An arginine stood in the middle of the binding site on gamma-soluble NSF attachment protein from Mortierella, its positive charge set among the alanine and leucine side chains of a helical surface. This protein was the target for a 91-residue minibinder.

Target sequence: MEMYRESAELFRSEGDGRSLHATIRQTELLCVLHEYAMAFNLYNEVIIPETQSQEILQYTTRDHILNAILAHLGATHGDWIVFEKDLEMFEEKCSDFHGSRGQSVLRRLAKAMRDHDAVAFQEGCQEFDRLRSGGMVDWQVGMLLGEKRKLEEGDLL

Starting binder sequence: NEIERRIEETKEKIQIMKRLIKEDIANLKQIPKDYIEAVKASGGGKLKEIYEEYAFRYEMALIDYQVDVFLLAFLKARLKRLRAMLAAEQS

Backbone model:
Amino acid sequence: MEMYRESAELFRSEGDGRSLHATIRQTELLCVLHEYAMAFNLYNEVIIPETQSQEILQYTTRDHILNAILAHLGATHGDWIVFEKDLEMFEEKCSDFHGSRGQSVLRRLAKAMRDHDAVAFQEGCQEFDRLRSGGMVDWQVGMLLGEKRKLEEGDLL
Amino acid sequence: NEIERRIEETKEKIQIMKRLIKEDIANLKQIPKDYIEAVKASGGGKLKEIYEEYAFRYEMALIDYQVDVFLLAFLKARLKRLRAMLAAEQS
Repeated sequence: MEMYRESAELFRSEGDGRSLHATIRQTELLCVLHEYAMAFNLYNEVIIPETQSQEILQYTTRDHILNAILAHLGATHGDWIVFEKDLEMFEEKCSDFHGSRGQSVLRRLAKAMRDHDAVAFQEGCQEFDRLRSGGMVDWQVGMLLGEKRKLEEGDLL
Repeated sequence: NEIERRIEETKEKIQIMKRLIKEDIANLKQIPKDYIEAVKASGGGKLKEIYEEYAFRYEMALIDYQVDVFLLAFLKARLKRLRAMLAAEQS
């Protein structure tokens, strides 16, 4: 509540807070609708740069990066090479993301996909769920479960 | 048939947005009620702060409603285009 109130006051004084709020809502809904490529584009080109440019908003950038990388994984249908490239890019662009718990968990998921290790992947998803208050959001659960099943099919060979 | 598959997916997404818009409307109706309860609970204290907090909540909920309506319109336009493409393919 207090963090909400402080953010609201800043947004009203900046004049652009309403536009950013609408863009974030739009992007989250695009993820819910599985429009992952459009969602990634909005995260990467609009939301992340905007939150980085405003001191009061910089604490939110890490969460947007996490969501952007997962949306891009969905858009590429589980391409772990692209996933690792996204991680490298955002680790360089945002020092607060590099070394964060979220970054560590995404690296763990990348390694599991690279190694075709469904058990390690499930363990990474469980750690990610504990990372956030309230756990993973529904679109992330569904997408990551799909990726786990692909790994399980390969294990049967 | 790929066009028919996309039509069905778009219809499902439209239903999701219709459900979210109903929730947005319910939220917009609930916020004034919550404001009244907060004023009662305050005993008359900090009325300006309470008003400003609930006015902000209402403004954000209104933006959420507007975004959801725009996304619904986007999906309806997609559905119209897909149906036209299907009709052209079958002629």

All structures here were computer models of the two proteins together, and every binding outcome was a prediction drawn from them, not a measurement.

The arginine, target R25, began with salt bridges to binder D24, D64 and D68. The binder's first helix laid I16 and M17 against target L33, while its second ran I63, V67 and L71 along the target surface from R18 to L29. Each round made one or more replacements in the binder and was compared with the parent sequence, the best design up to that point.

## Round 1: K29E+R81K

K29E+R81K brought a predicted gain. Neither binder position held a lasting contact with the target before or after, so the contacts did not explain the result. Both replacements entered the parent sequence.

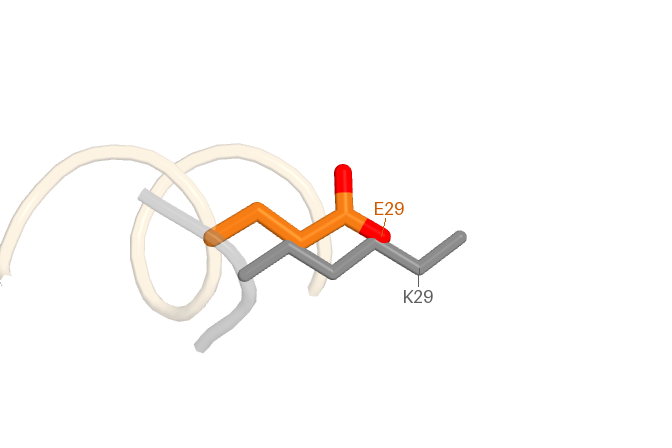
K29E, with no target residue near enough to draw; in the close-ups, the old side chain is gray, the new one orange and target residues blue. Only one of the repeated predictions is pictured each time, with dashes for its possible hydrogen bonds; the text follows the consensus of the predictions, so the two can differ.

## Round 2: K13W+F56L

K13W+F56L caused a large predicted loss, and the variant could not be placed reliably on the target. Binder K13 had lain against target L33, hydrogen-bonded to its backbone and formed a salt bridge with E35. Binder F56 had touched target Y4, S7 and F11. Tryptophan lacks lysine's charge and leucine offers less surface than phenylalanine, so either could have been responsible.

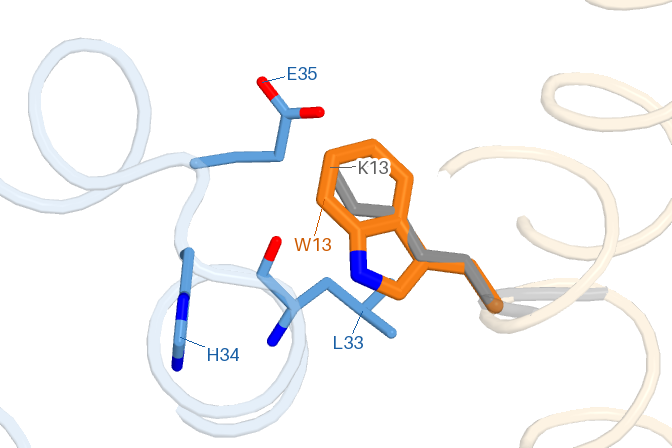
K13W overlaid on the parent pose, beside target L33, H34 and E35.

## Round 3: M60S+I63F

With M60S+I63F, the predicted loss was again large, and no dependable binding arrangement emerged. Binder M60 had covered target F11 and H21, and I63 had nestled among R18, H21 and A22. Serine may have left a gap, or the phenyl ring may have been too bulky.

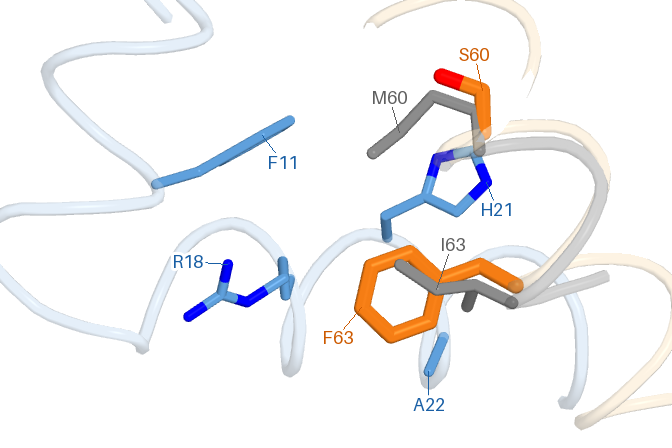
M60S+I63F overlaid on the parent pose, with target F11, R18, H21 and A22.

## Round 4: E49N+D64L

A large predicted loss followed E49N+D64L, leaving the binder's position uncertain. Binder E49 had no persistent target partner, whereas D64 had a hydrogen bond to target H21 and a salt bridge to R25. Leucine can make neither, which made D64L the likelier cause, though it was never tested alone.

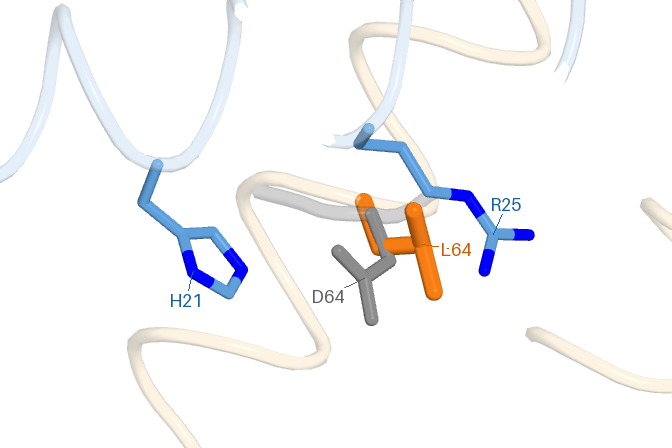
D64L overlaid on the parent pose, near target H21 and R25.

## Round 5: I16L+M17A

I16L+M17A also gave a large predicted loss, with no trustworthy model of the complex. Both original side chains had rested on target L33. Moving the branch point of one and shortening the other to a methyl group probably spoiled their joint hydrophobic fit.

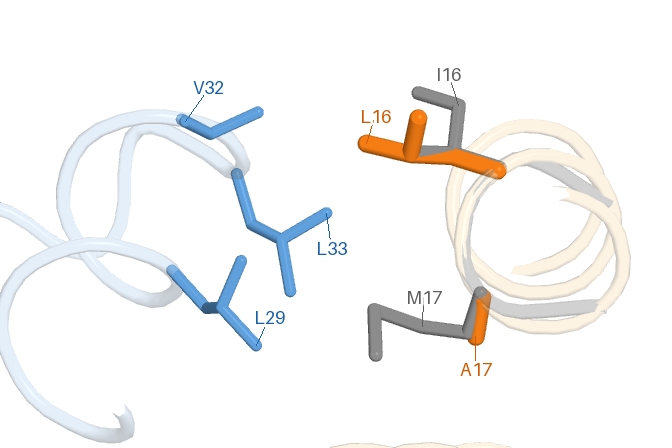
I16L+M17A overlaid on the parent pose, facing target L29, V32 and L33.

## Round 6: Y51K

Y51K left predicted binding essentially unchanged. Neither tyrosine nor lysine engaged the target consistently, which probably explained the tolerance of such different chemistry. The parent sequence was kept.

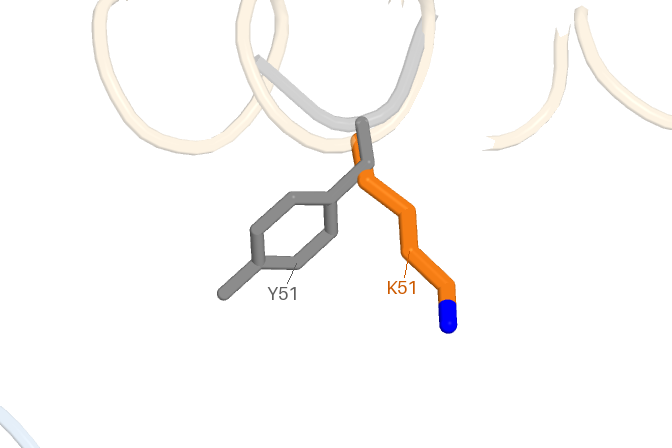
Y51K, with the parent overlaid on the new pose and no target residue within drawing range.

## Round 7: L20V+A87E

L20V+A87E produced a predicted gain. Binder L20 had only grazed target L29, but the shorter valine settled against it, and binder M17 reached it too. Position 87 stayed out of contact, and binder D64 lost its salt bridge to target R25. A closer hydrophobic fit was a plausible explanation, although the two replacements were not separated. Both were carried forward.

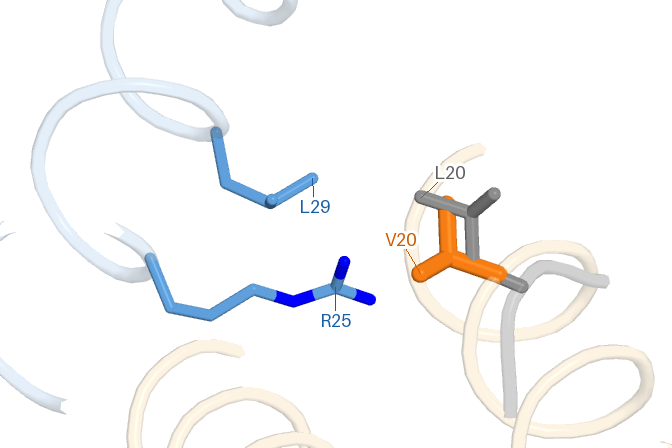
L20V next to target R25 and L29.

## Round 8: Q15E

Q15E made no appreciable difference to predicted binding. Neither side chain had a regular target partner. The bridge between binder D64 and target R25 returned without evident benefit, suggesting that it contributed little. The replacement was not retained.

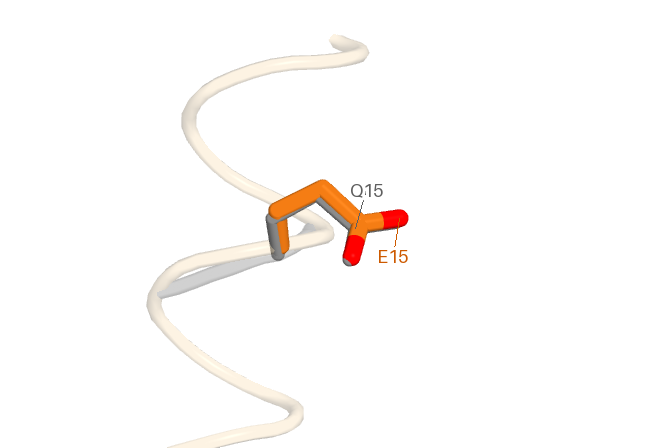
Q15E, with no target residue close enough to show.

## Round 9: R57Y+V67P

For R57Y+V67P, the result was a large predicted loss. The tyrosine extended position 57's reach from target M1 to Y4 and R5 as well, and other contacts formed nearby. However, binder V67 had fitted against target A22, R25 and Q26, and proline merely brushed Q26. Proline also lacks the backbone NH that a helix needs, so distortion of the second helix may have outweighed the added contacts.

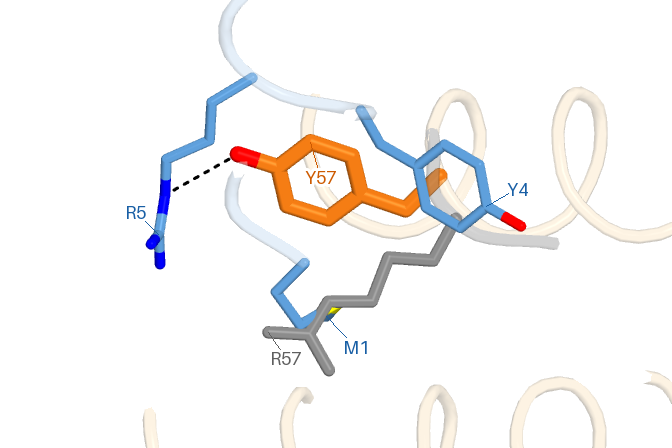
R57Y with target M1, Y4 and R5.

## Round 10: E53V+L71K

E53V+L71K led to a large predicted loss, and the binder adopted another orientation. Position 53 left target M1 for D138 and V141. Binder L71 had been touching target L33 in the parent, while lysine found no stable partner. A charge was probably unwelcome on that hydrophobic surface, but E53V could also have contributed.

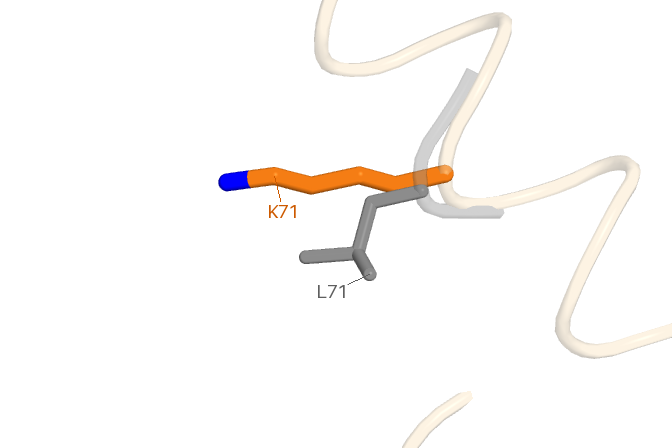
L71K, with the parent overlaid on the new pose and no target residue near enough to draw.

## Round 11: M60R+R78N

The pair M60R+R78N incurred a large predicted loss. Arginine at binder position 60 hydrogen-bonded to target H21 but gave up methionine's contact with F11. Asparagine at 78 lost the salt bridge to target E35 and lay against M3 as the binder moved. The new hydrogen bond apparently could not offset the lost nonpolar contact, the lost charge pair, or both.

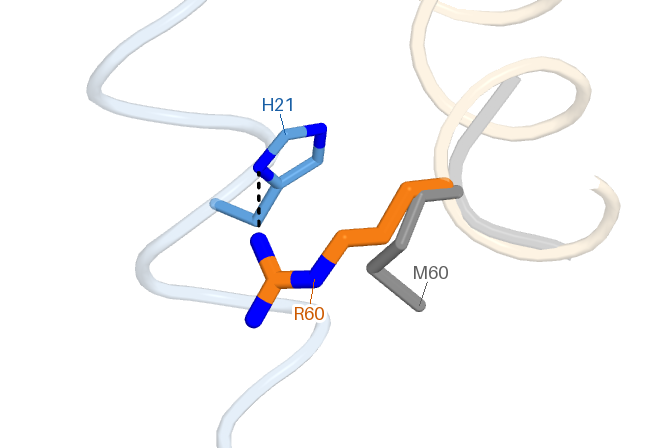
M60R beside target H21, with the parent overlaid on the new pose.

## Round 12: D68A

D68A yielded a predicted gain. It removed a salt bridge to target R25 and left a methyl group just within reach of L29. Elsewhere, binder M17, E53 and F56 lost contacts with target L29, M1 and S7, respectively, so added contact could not explain the result. Aspartate may have cost more to strip of water than its bridge repaid, especially with binder D24 and D64 already near R25, and alanine also favors helix formation. D68A joined the parent sequence.

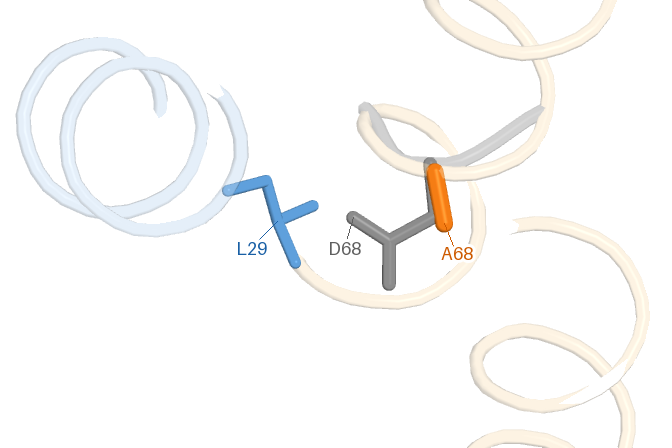
D68A near target L29, with the parent overlaid on the new pose.

## Round 13: Q66M+V67K

Q66M+V67K came with a large predicted loss. Binder Q66 had touched target F11, and methionine did not maintain that contact. Lysine at 67 still met target A22 and Q26 but no longer R25. Placing a long, positive side chain beside that arginine was a likely problem, though Q66M may have shared in the effect.

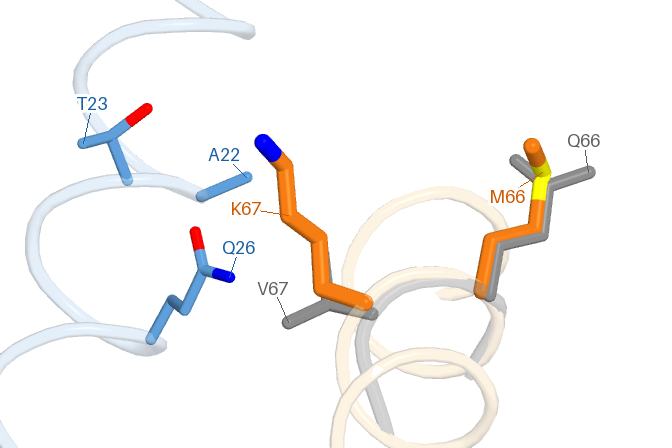
Q66M+V67K with target A22, T23 and Q26, the parent overlaid on the new pose.

## Round 14: V67N

V67N on its own resulted in a predicted loss. Asparagine hydrogen-bonded to the backbone of target A22 and still touched Q26, but lost valine's contact with R25. The binder slid, restoring the D64 bridge to target R25 while breaking that of D24 and pulling V20 off target L29. Consistent with the proline and lysine variants, this position appeared to need a compact, nonpolar side chain on an intact helix.

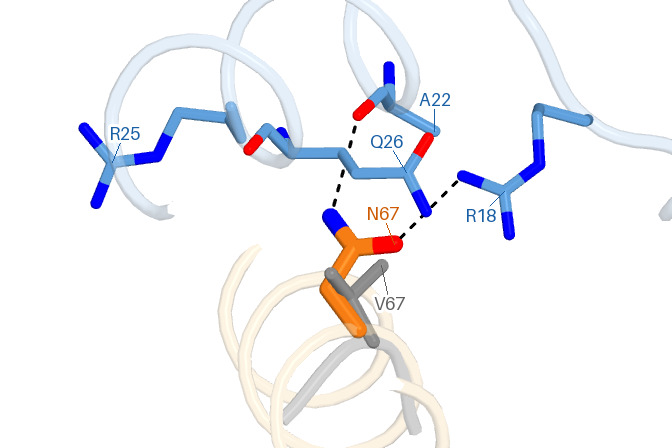
V67N among target R18, A22, R25 and Q26, with the parent overlaid on the new pose.

## Round 15: I63T+F74I

Predicted binding held about level with I63T+F74I. Threonine, branched like isoleucine, kept the contacts with target R18, H21 and A22 and added a hydrogen bond to R18. Binder Q66 also bonded to that arginine, while E59 lost its salt bridge to it. Position 74 traded target M38 for M3 and Y4. These exchanges may have balanced out, and the parent sequence stayed.

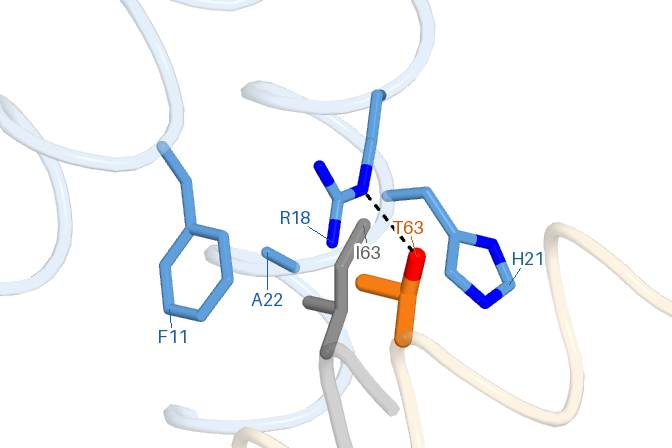
I63T with target F11, R18, H21 and A22.

## Round 16: D24A+I63T

D24A+I63T showed neither a predicted gain nor a loss. Alanine gave up binder D24's salt bridge to target R25, while threonine touched target F11, H21 and A22 and no longer R18. Unless the two effects cancelled, this bridge was dispensable too. Neither replacement was kept.

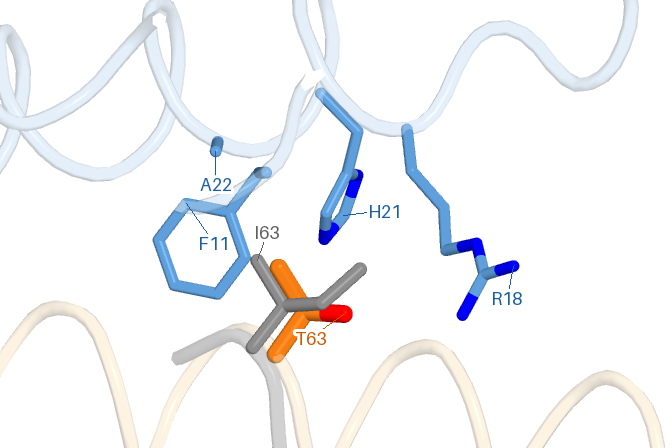
I63T, from the variant also carrying D24A, with target F11, R18, H21 and A22.

## Round 17: I63L+L75F

After I63L+L75F, predicted binding was much as before. Leucine at 63 kept target R18 and H21 but lost A22. Binder L75 had only skimmed target L33, whereas phenylalanine lay against both L33 and E35, and binder K13 lost its hydrogen bond to the L33 backbone. The ring's extra contact may simply have offset those losses, and the parent sequence was retained.

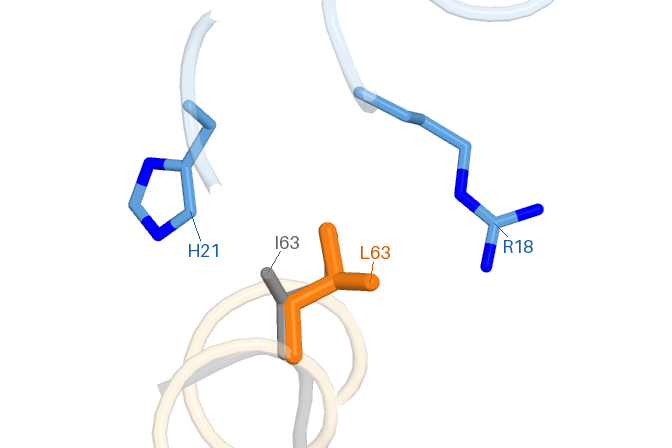
I63L beside target R18 and H21, with the parent overlaid on the new pose.

## What the target wanted from a binder

The best design overall came from round 12 and carried L20V+K29E+D68A+R81K+A87E. It showed a large predicted gain over the start, with a confidently modeled interface.

Final binder sequence: NEIERRIEETKEKIQIMKRVIKEDIANLEQIPKDYIEAVKASGGGKLKEIYEEYAFRYEMALIDYQVAVFLLAFLKARLKKLRAMLEAEQS

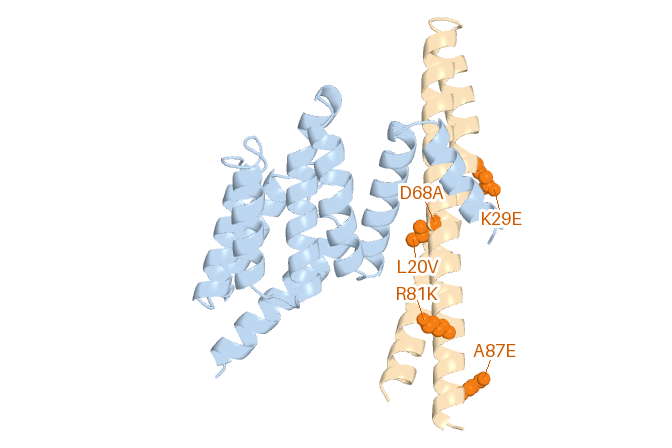
The whole final complex, with the target pale blue, the binder pale orange and the side chains that differ from the start as orange spheres.

The predictions favored a closely fitted nonpolar core: binder V67 against target A22, R25 and Q26, V20 and L71 against target L29, I16 and M17 against target L33, and M60 against target H21. The evidence was clearest for V67, since the others changed only in pairs. Binder position 63 accepted medium-sized threonine or leucine, whereas the variant carrying phenylalanine fared poorly.

Around this core, the favored designs kept binder K13 and R78 paired with target E35, and D64 hydrogen-bonded to target H21. Target R25 did not reward every available acid, and alanine was preferred to aspartate at binder position 68. The changes to avoid, according to the predictions, were a polar side chain at 67 and, more tentatively, proline there, positive charges at 60 or 71, and sharp reductions in size at 17 or 60.